The surface that the binder covers on the target, a HEPN domain-containing protein from Leptospirillum, is mostly helical and rich in aromatic side chains, with lysine and arginine among them. The binder is a 63-residue miniprotein that meets this surface with two helices and a loop at its C-terminus. Every structure and outcome described here comes from prediction, and none has been measured.

Target sequence: MPNSTDHLRYAEKHESFSNYLITQNIYLGWAITGLFYAAIHYIEAFLATVNIHSSQHRTRDSIIAENENLREVFLDFQELKNDSTQARYYGSEFTSDIVQERLENLQSLKSHILSLTK

Starting binder sequence: SYEEVRKAFFKTYEEKIDLALSGEKSVEEVNKELDELWEKAIEELKEIAKENGDPDSYIGALD

Predicted structure:
Amino acid sequence: MPNSTDHLRYAEKHESFSNYLITQNIYLGWAITGLFYAAIHYIEAFLATVNIHSSQHRTRDSIIAENENLREVFLDFQELKNDSTQARYYGSEFTSDIVQERLENLQSLKSHILSLTK
Amino acid sequence: SYEEVRKAFFKTYEEKIDLALSGEKSVEEVNKELDELWEKAIEELKEIAKENGDPDSYIGALD
Repeated sequence: MPNSTDHLRYAEKHESFSNYLITQNIYLGWAITGLFYAAIHYIEAFLATVNIHSSQHRTRDSIIAENENLREVFLDFQELKNDSTQARYYGSEFTSDIVQERLENLQSLKSHILSLTK
Repeated sequence: SYEEVRKAFFKTYEEKIDLALSGEKSVEEVNKELDELWEKAIEELKEIAKENGDPDSYIGALD
């Protein structure tokens, strides 16, 4: 039931928390996960404006890859997703350089999404 | 279900972030709690995988 504005608020909260962790160079695995969940919320904010929902038959990955307005951010989204999966499920650790690259992925995705929802 | 375990965790995750951003809890305290809660969530997901006959690696593929 979150609308687009709710999703943007959640995205900004995840982003703020992750930026703090990055700036302090602590808990970088959680920083990566937060960047990924910010990206999810940016995507969902757009999807809410066009009434598109993921399901068992149409995953978020496929929606992003197939949507003309979203496919430009697919690689940014996948890099964030892959590193968050490594952090959460496989215990991977990340250098500050890698986290900075993922931050750039998020900023590119965010910029694109905000251009669509204005 | 896998989805129920994840939904419960991520609801708590967002609540914990709010506590850190408001200053009600320190960032260190929140991240320690997240580590502990996620470890428990992982144990639950692995138990579900075992009951279903799914390999442990499957729990990461469902996100």

In the starting model, the binder's first helix lies along target Lys13, His14, Phe17, Trp30 and Tyr37. Its second helix runs from target Tyr20 and Tyr27 past Trp30 to Arg88 and Tyr89, and the loop also rests against Tyr89. Each mutant is made from the best design so far and compared with it.

The first mutant, G60M, replaces a loop glycine that only grazes target Thr85 and Tyr89. It ranks higher, and the change is kept. The methionine lies against target Tyr89 and Tyr90, and covering these rings probably outweighs the loss of hydrogen bonds from binder Arg6 and Tyr13.

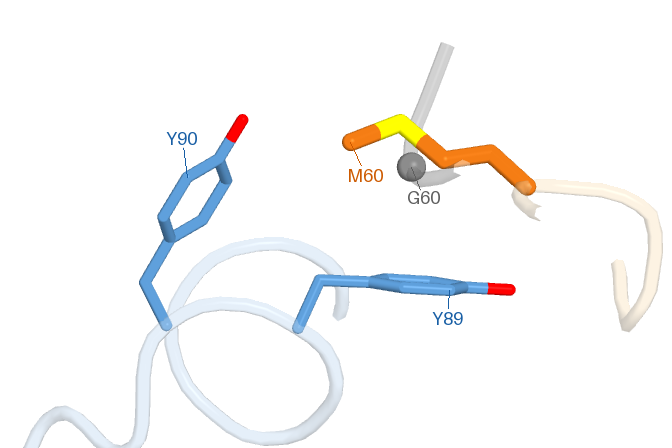
G60M beside target Tyr89 and Tyr90, with the old side chain in gray, the new one in orange and target residues in blue. Each close-up shows one of several predicted models, with close polar atoms joined by dashes; the description keeps to bonds found in a majority of the models.

E14A and L34N alter both helices. Binder Glu14 touches target Tyr10, forms a salt bridge with Lys13 and hydrogen-bonds to His14, while binder Leu34 rests on target Phe17 and Trp30. The pair is predicted to be harmless but no gain, and is not kept. Ala14 hardly reaches the target, and Asn34 retains only Trp30. The glutamate's bonds seem dispensable, although new loop contacts with target Tyr89 may mask a cost.

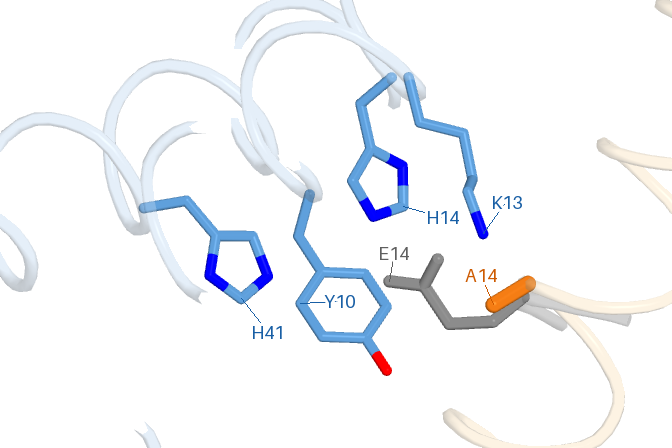
E14A with target Tyr10, Lys13, His14 and His41.

I17Y changes a first-helix isoleucine seated among target Lys13, His14 and Phe17. The calculation strongly disfavors it. Tyrosine touches the same residues, but binder Glu14 loses its salt bridge and hydrogen bond. Since Glu14 could be replaced without penalty, the likelier cause is a ring too bulky for this site.

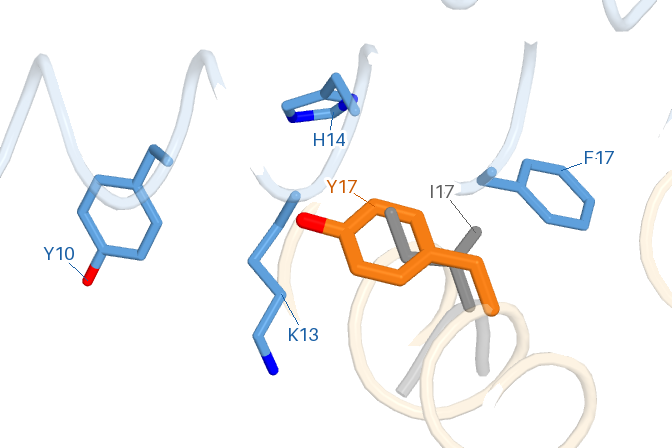
I17Y among target Tyr10, Lys13, His14 and Phe17.

F10Y adds a hydroxyl to the first-helix phenylalanine that leans on target Tyr37. This mutant is inferior by the score. The tyrosine gains hydrogen bonds to target His14 and His41, but in the binder's loop Leu62 loses its backbone bond to target Tyr37 and Asp63 leaves target Phe36. The new bonds may not repay that disturbance and the cost of stripping water from the hydroxyl.

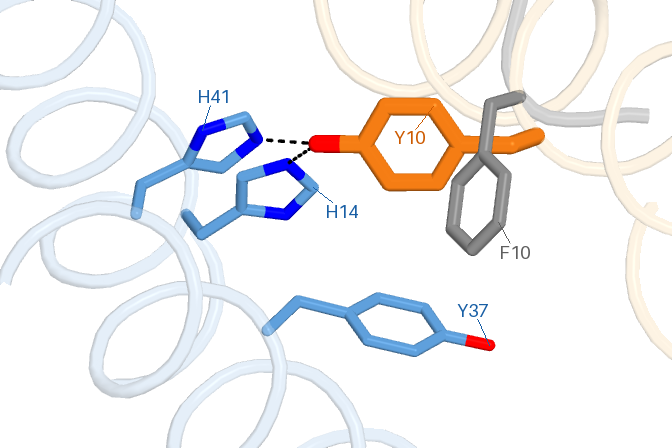
F10Y with target His14, Tyr37 and His41.

In the second helix, W38E replaces a tryptophan that spans target Trp30, Arg88 and Tyr89 and hydrogen-bonds to the Arg88 backbone. The mutant ranks far lower. Glutamate forms a salt bridge with Arg88 and still meets Trp30, but no longer reaches Tyr89. An ion pair is apparently a poor exchange for nonpolar cover beside these rings.

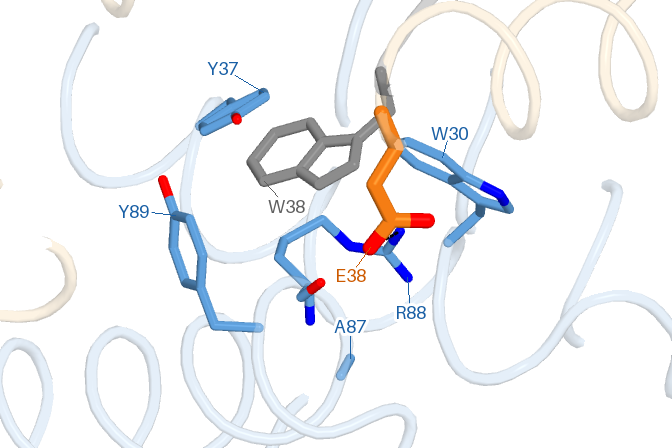
W38E near target Trp30, Arg88 and Tyr89.

E14D shortens the glutamate that binds target Lys13 and His14, and N31P replaces a second-helix asparagine lying on target Tyr27. The rank is about the same, so neither change is adopted. Asp14 preserves the salt bridge and Pro31 the Tyr27 contact, which may be why even proline, usually awkward in a helix, is tolerated.

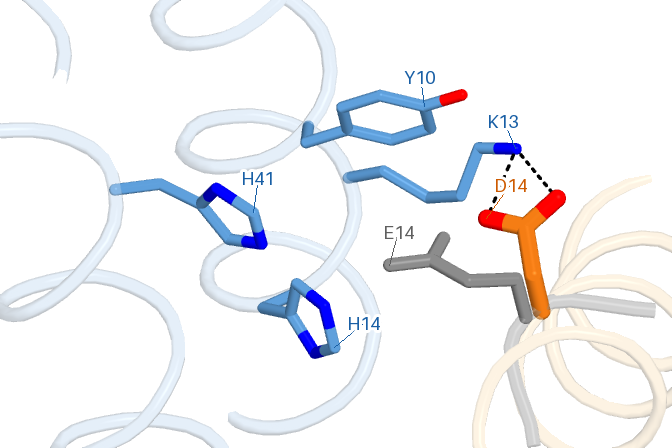
E14D with target Tyr10, Lys13, His14 and His41.

Y13K and D18Q both fall in the first helix, where Tyr13 contacts target His14, Trp30 and Tyr37, and Asp18 pairs with target Lys13. Together they are predicted to be very harmful. The binder can no longer be placed reliably, so there are no new contacts to read. Losing a central ring and a salt bridge, while adding positive charge near a target lysine, is a plausible cause.

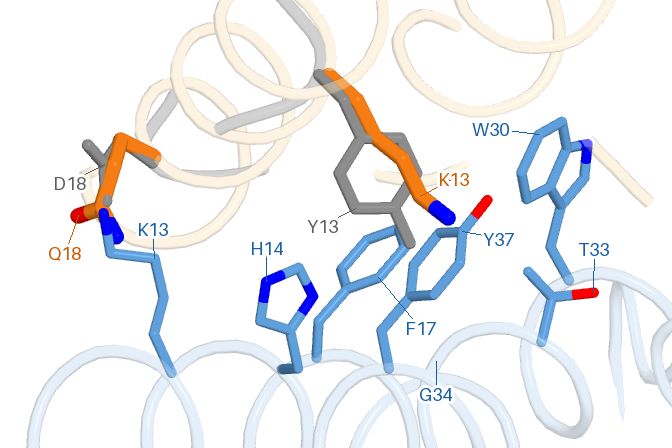
Y13K and D18Q laid onto the earlier design's pose, near target Lys13, His14, Trp30 and Tyr37.

E14Y and M60W put aromatic rings in place of the glutamate beside target Lys13 and His14 and the methionine on target Tyr89 and Tyr90. The calculation has no clear preference, and the best design so far stands. Binder Tyr14 hydrogen-bonds to target His14 and His41, while Trp60 leaves the tyrosines for target Lys81. Gains and losses may cancel.

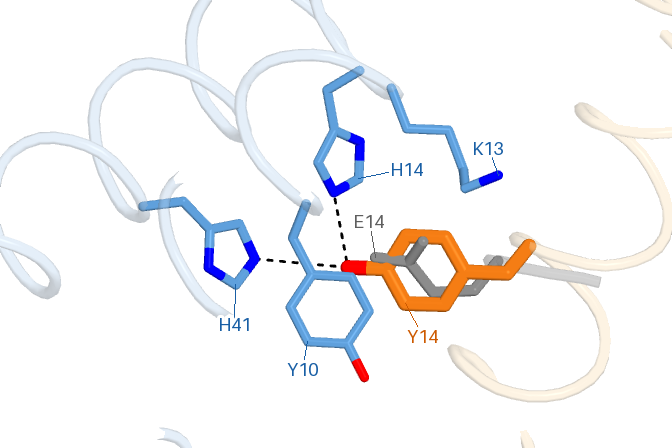
E14Y with target Tyr10, Lys13, His14 and His41.

E14Q removes the charge that pairs with target Lys13, and L34Y enlarges the leucine on target Phe17 and Trp30. The result ranks lower. Gln14 touches only target Tyr10. Tyr34 keeps the leucine's partners, but binder Leu21 comes away from target Ser16 and Phe17. Position 14 has accepted varied side chains, so crowding at 34 is the likelier explanation, though it is not tested alone.

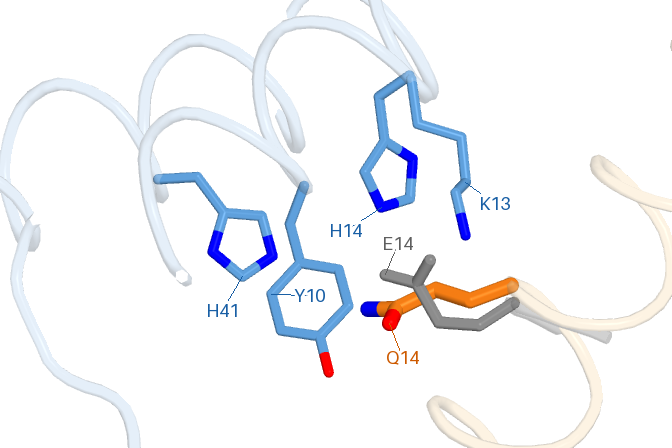
E14Q with target Tyr10, Lys13, His14 and His41.

F10N and Y13R make two first-helix positions more polar: Phe10, which touches target Tyr37, and Tyr13, which touches target His14, Trp30 and Tyr37. By the score the mutant is about level, and it is set aside. Asn10 hydrogen-bonds to Tyr37, while Arg13 bonds to His14 and lies along Trp30. Well-placed polar groups can apparently stand in for these rings.

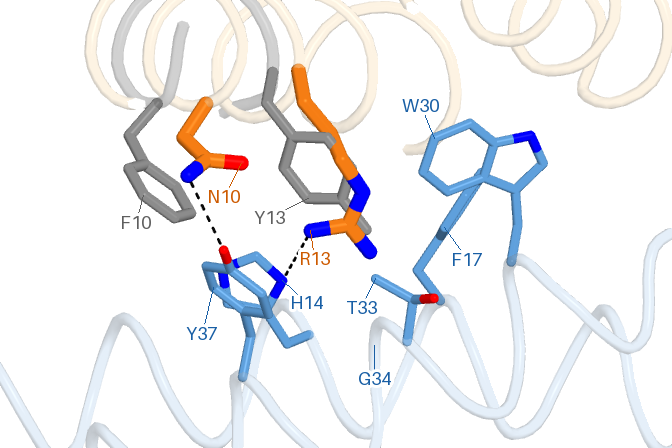
Y13R and F10N near target His14, Phe17, Trp30 and Tyr37.

E14G removes the side chain that meets target Tyr10, Lys13 and His14, and A20L extends a first-helix alanine touching target Phe17. The calculation favors this mutant, and both changes join Met60 in the best design so far. Leu20 spans target Phe17 and Tyr20, and the Gly14 backbone hydrogen-bonds to target Lys13. The loop also gains backbone bonds to target Tyr89. Fuller cover of the aromatic pair is a reasonable explanation, but the two changes cannot be credited separately.

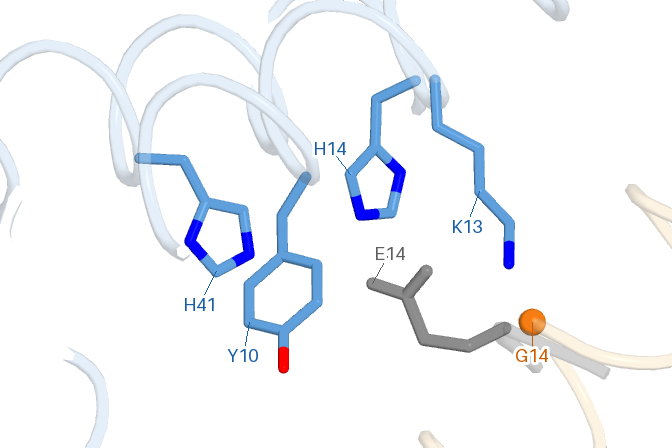
E14G with target Tyr10, Lys13, His14 and His41.

L34D and D35Q change neighbors in the second helix, the leucine on target Phe17 and Trp30 and the aspartate that hydrogen-bonds to Trp30. The mutant is far inferior by the score, and the prediction settles on no dependable arrangement of the chains. Asparagine was tolerated at 34, so the trouble is probably a charge pressed against the rings, the loss of Asp35, or both.

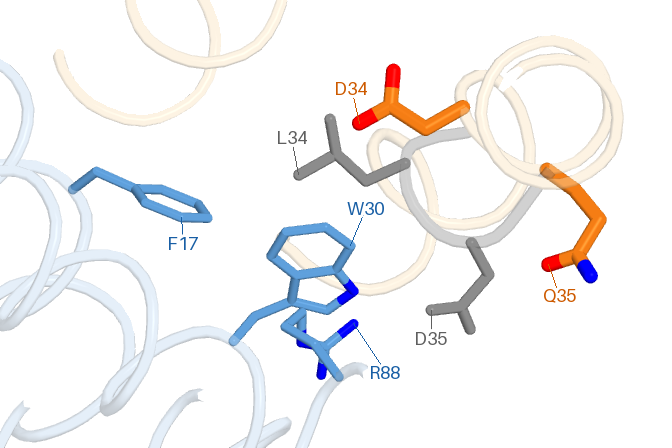
L34D and D35Q laid onto the earlier design's pose, with target Phe17, Trp30 and Arg88.

E28Y replaces a second-helix glutamate that just brushes target Tyr27, and Y58V a loop tyrosine resting on target Tyr89. This combination is strongly disfavored by the calculation. The binder adopts a different pose, with Tyr28 on target Met1 and Pro2 and Val58 on target Tyr20. A weakened hold on Tyr89 may contribute, but contacts in so altered a complex say little about either change.

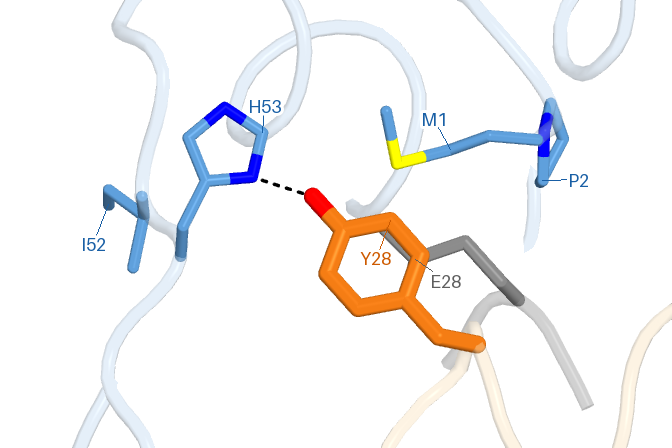
E28Y with the old binder laid onto the new pose, near target Met1, Pro2, Ile52 and His53.

D18Q neutralizes the aspartate paired with target Lys13, while V27Y enlarges a second-helix valine lying against target Tyr20 and Tyr27. The pair is predicted to be harmful. The new tyrosine extends to target Gln24 and Ile26, and Gln18 still touches Lys13, without the salt bridge. Both mutants carrying D18Q fare poorly, which suggests that the charge matters, although neither isolates it.

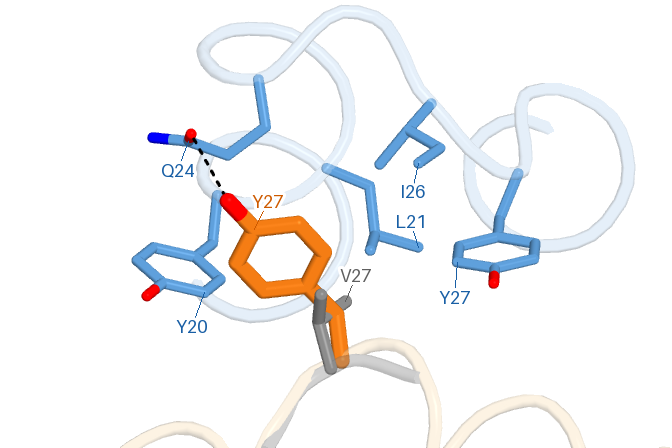
V27Y among target Tyr20, Leu21, Gln24, Ile26 and Tyr27.

In F10H and N31Y, the residues replaced are the phenylalanine on target Tyr37 and the asparagine on target Tyr27. The mutant ranks lower. Both contacts persist, and Tyr31 adds target Trp30, yet the loop loses backbone hydrogen bonds to target Tyr37 and Tyr89. As with F10Y, the cost may lie in the loop, away from the changed positions.

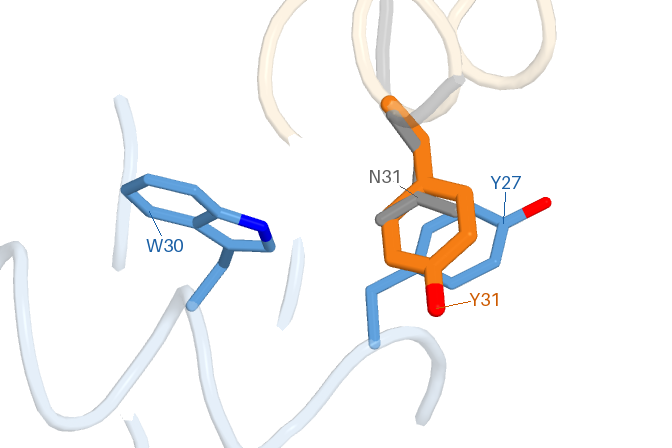
N31Y with target Tyr27 and Trp30.

F9V trims a first-helix phenylalanine at the edge of target Trp30 and Tyr37, and L20F enlarges the leucine on target Phe17 and Tyr20. The calculation disfavors the pair. Val9 makes no lasting contact and Phe20 finds no new partner, while binder Trp38 loses target Tyr89 and its bond to Arg88. The larger ring may shift the binder, or valine may weaken the helix.

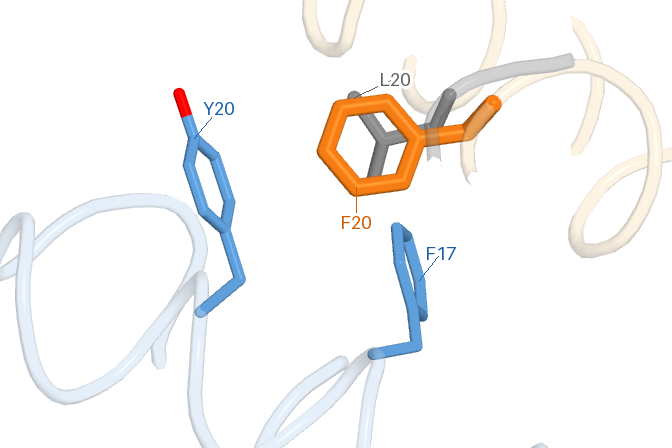
L20F against target Phe17 and Tyr20.

W38L shrinks the tryptophan on target Trp30, Arg88 and Tyr89, and M60G restores glycine where methionine now offers only a backbone bond to Tyr89. The mutant is superior by the score and becomes the best design so far. Leu38 keeps Trp30 and Arg88, Gly60 keeps the backbone bond, and the backbone of binder Leu62 gains one to Arg88. A smaller nonpolar residue and a more flexible loop may together let the loop settle closer. The once helpful methionine appears unnecessary in this setting.

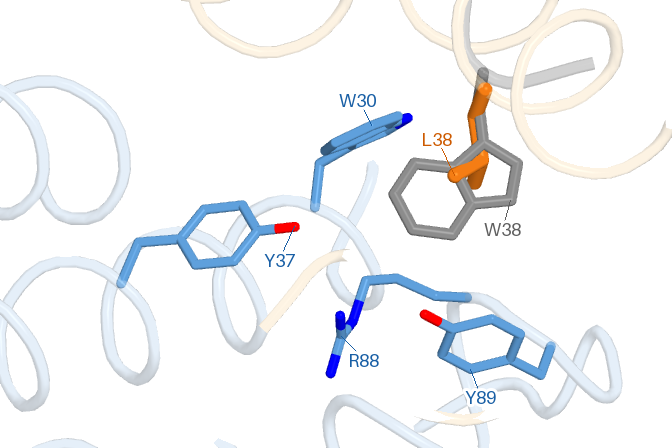
W38L with target Trp30, Tyr37, Arg88 and Tyr89.

L38I alters the branching of the leucine on target Trp30 and Arg88. With it comes D63L, replacing the terminal aspartate that touches target Phe36 and forms salt bridges with Lys81 and Arg88. This mutant ranks lower. Ile38 keeps the same partners, but Leu63 turns to backbone bonds and a contact with target Tyr89, which binder residues 58 to 60 abandon. The lost charge may have held the loop in register.

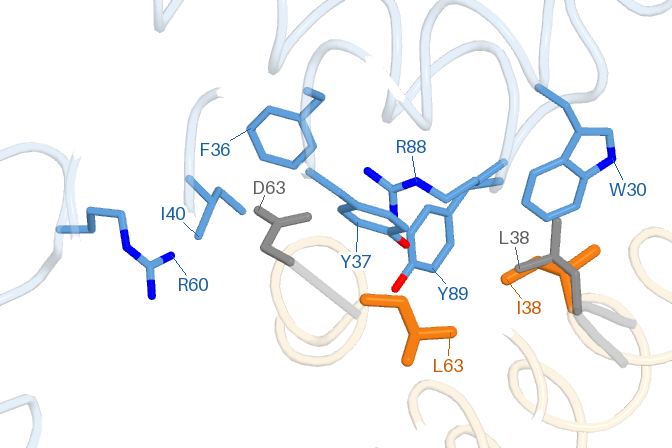
D63L and L38I near target Trp30, Phe36, Tyr37, Arg88 and Tyr89.

E28Y returns with I42V, both in the second helix, where Glu28 scarcely meets target Tyr27 and Ile42 rests on target Tyr89. The changes are predicted to be harmless, with no advantage, and are not kept. Tyr28 lies on target Ile26 and Tyr27 as binder Val27 gives up Ile26, and Val42 retains Tyr89. This tolerance casts suspicion on Y58V in the earlier pairing, although the parent designs differ.

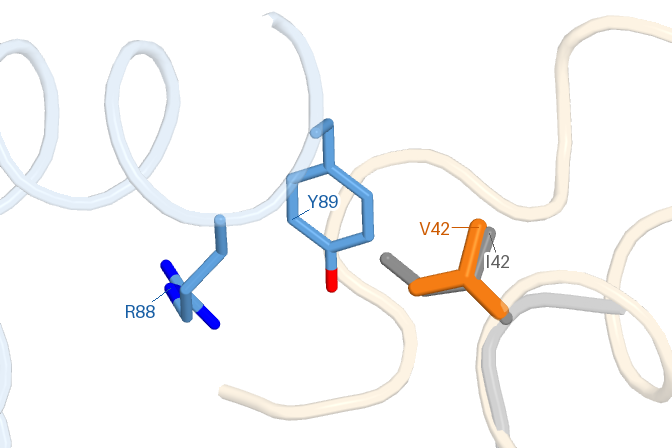
I42V beside target Arg88 and Tyr89.

The best design overall is the one reached with W38L and M60G. It differs from the start by E14G, A20L and W38L, ranks far higher than the start, and has a confidently predicted interface.

Final binder sequence: SYEEVRKAFFKTYGEKIDLLLSGEKSVEEVNKELDELLEKAIEELKEIAKENGDPDSYIGALD

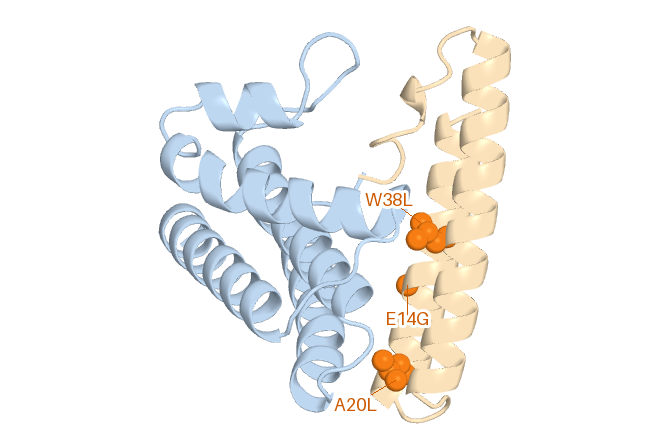
The final complex, with the target in pale blue, the binder in pale orange and side chains that differ from the start as orange spheres.

On this target, the predictions favor medium-sized aliphatic side chains laid over aromatic rings: binder Ile17 on target Phe17, Leu20 across Phe17 and Tyr20, Leu34 between Phe17 and Trp30, and Leu38 against Trp30 and Arg88. Binder Phe10 and Tyr13 cover the region around target Tyr37 and His14, although asparagine and arginine together serve about as well. Acidic residues are favored where they have polar partners, with binder Asp18 at target Lys13, Asp35 at Trp30, and Asp63 at Lys81 and Arg88, though the evidence for each comes from paired changes. The loop does best with Tyr58 and Ile59 on target Tyr89 and its backbone bonded to Tyr37, Arg88 and Tyr89. Binder position 14 is permissive and needs no side chain.

The predictions disfavor tyrosine at binder positions 10 and 17 and glutamate at 38, each tested alone. Less directly, they argue against aspartate at 34 and larger rings at 20 or 34. A new hydrogen bond or salt bridge does not by itself improve the predicted binding, particularly when it comes at the expense of nonpolar cover or of the loop's hold on the target.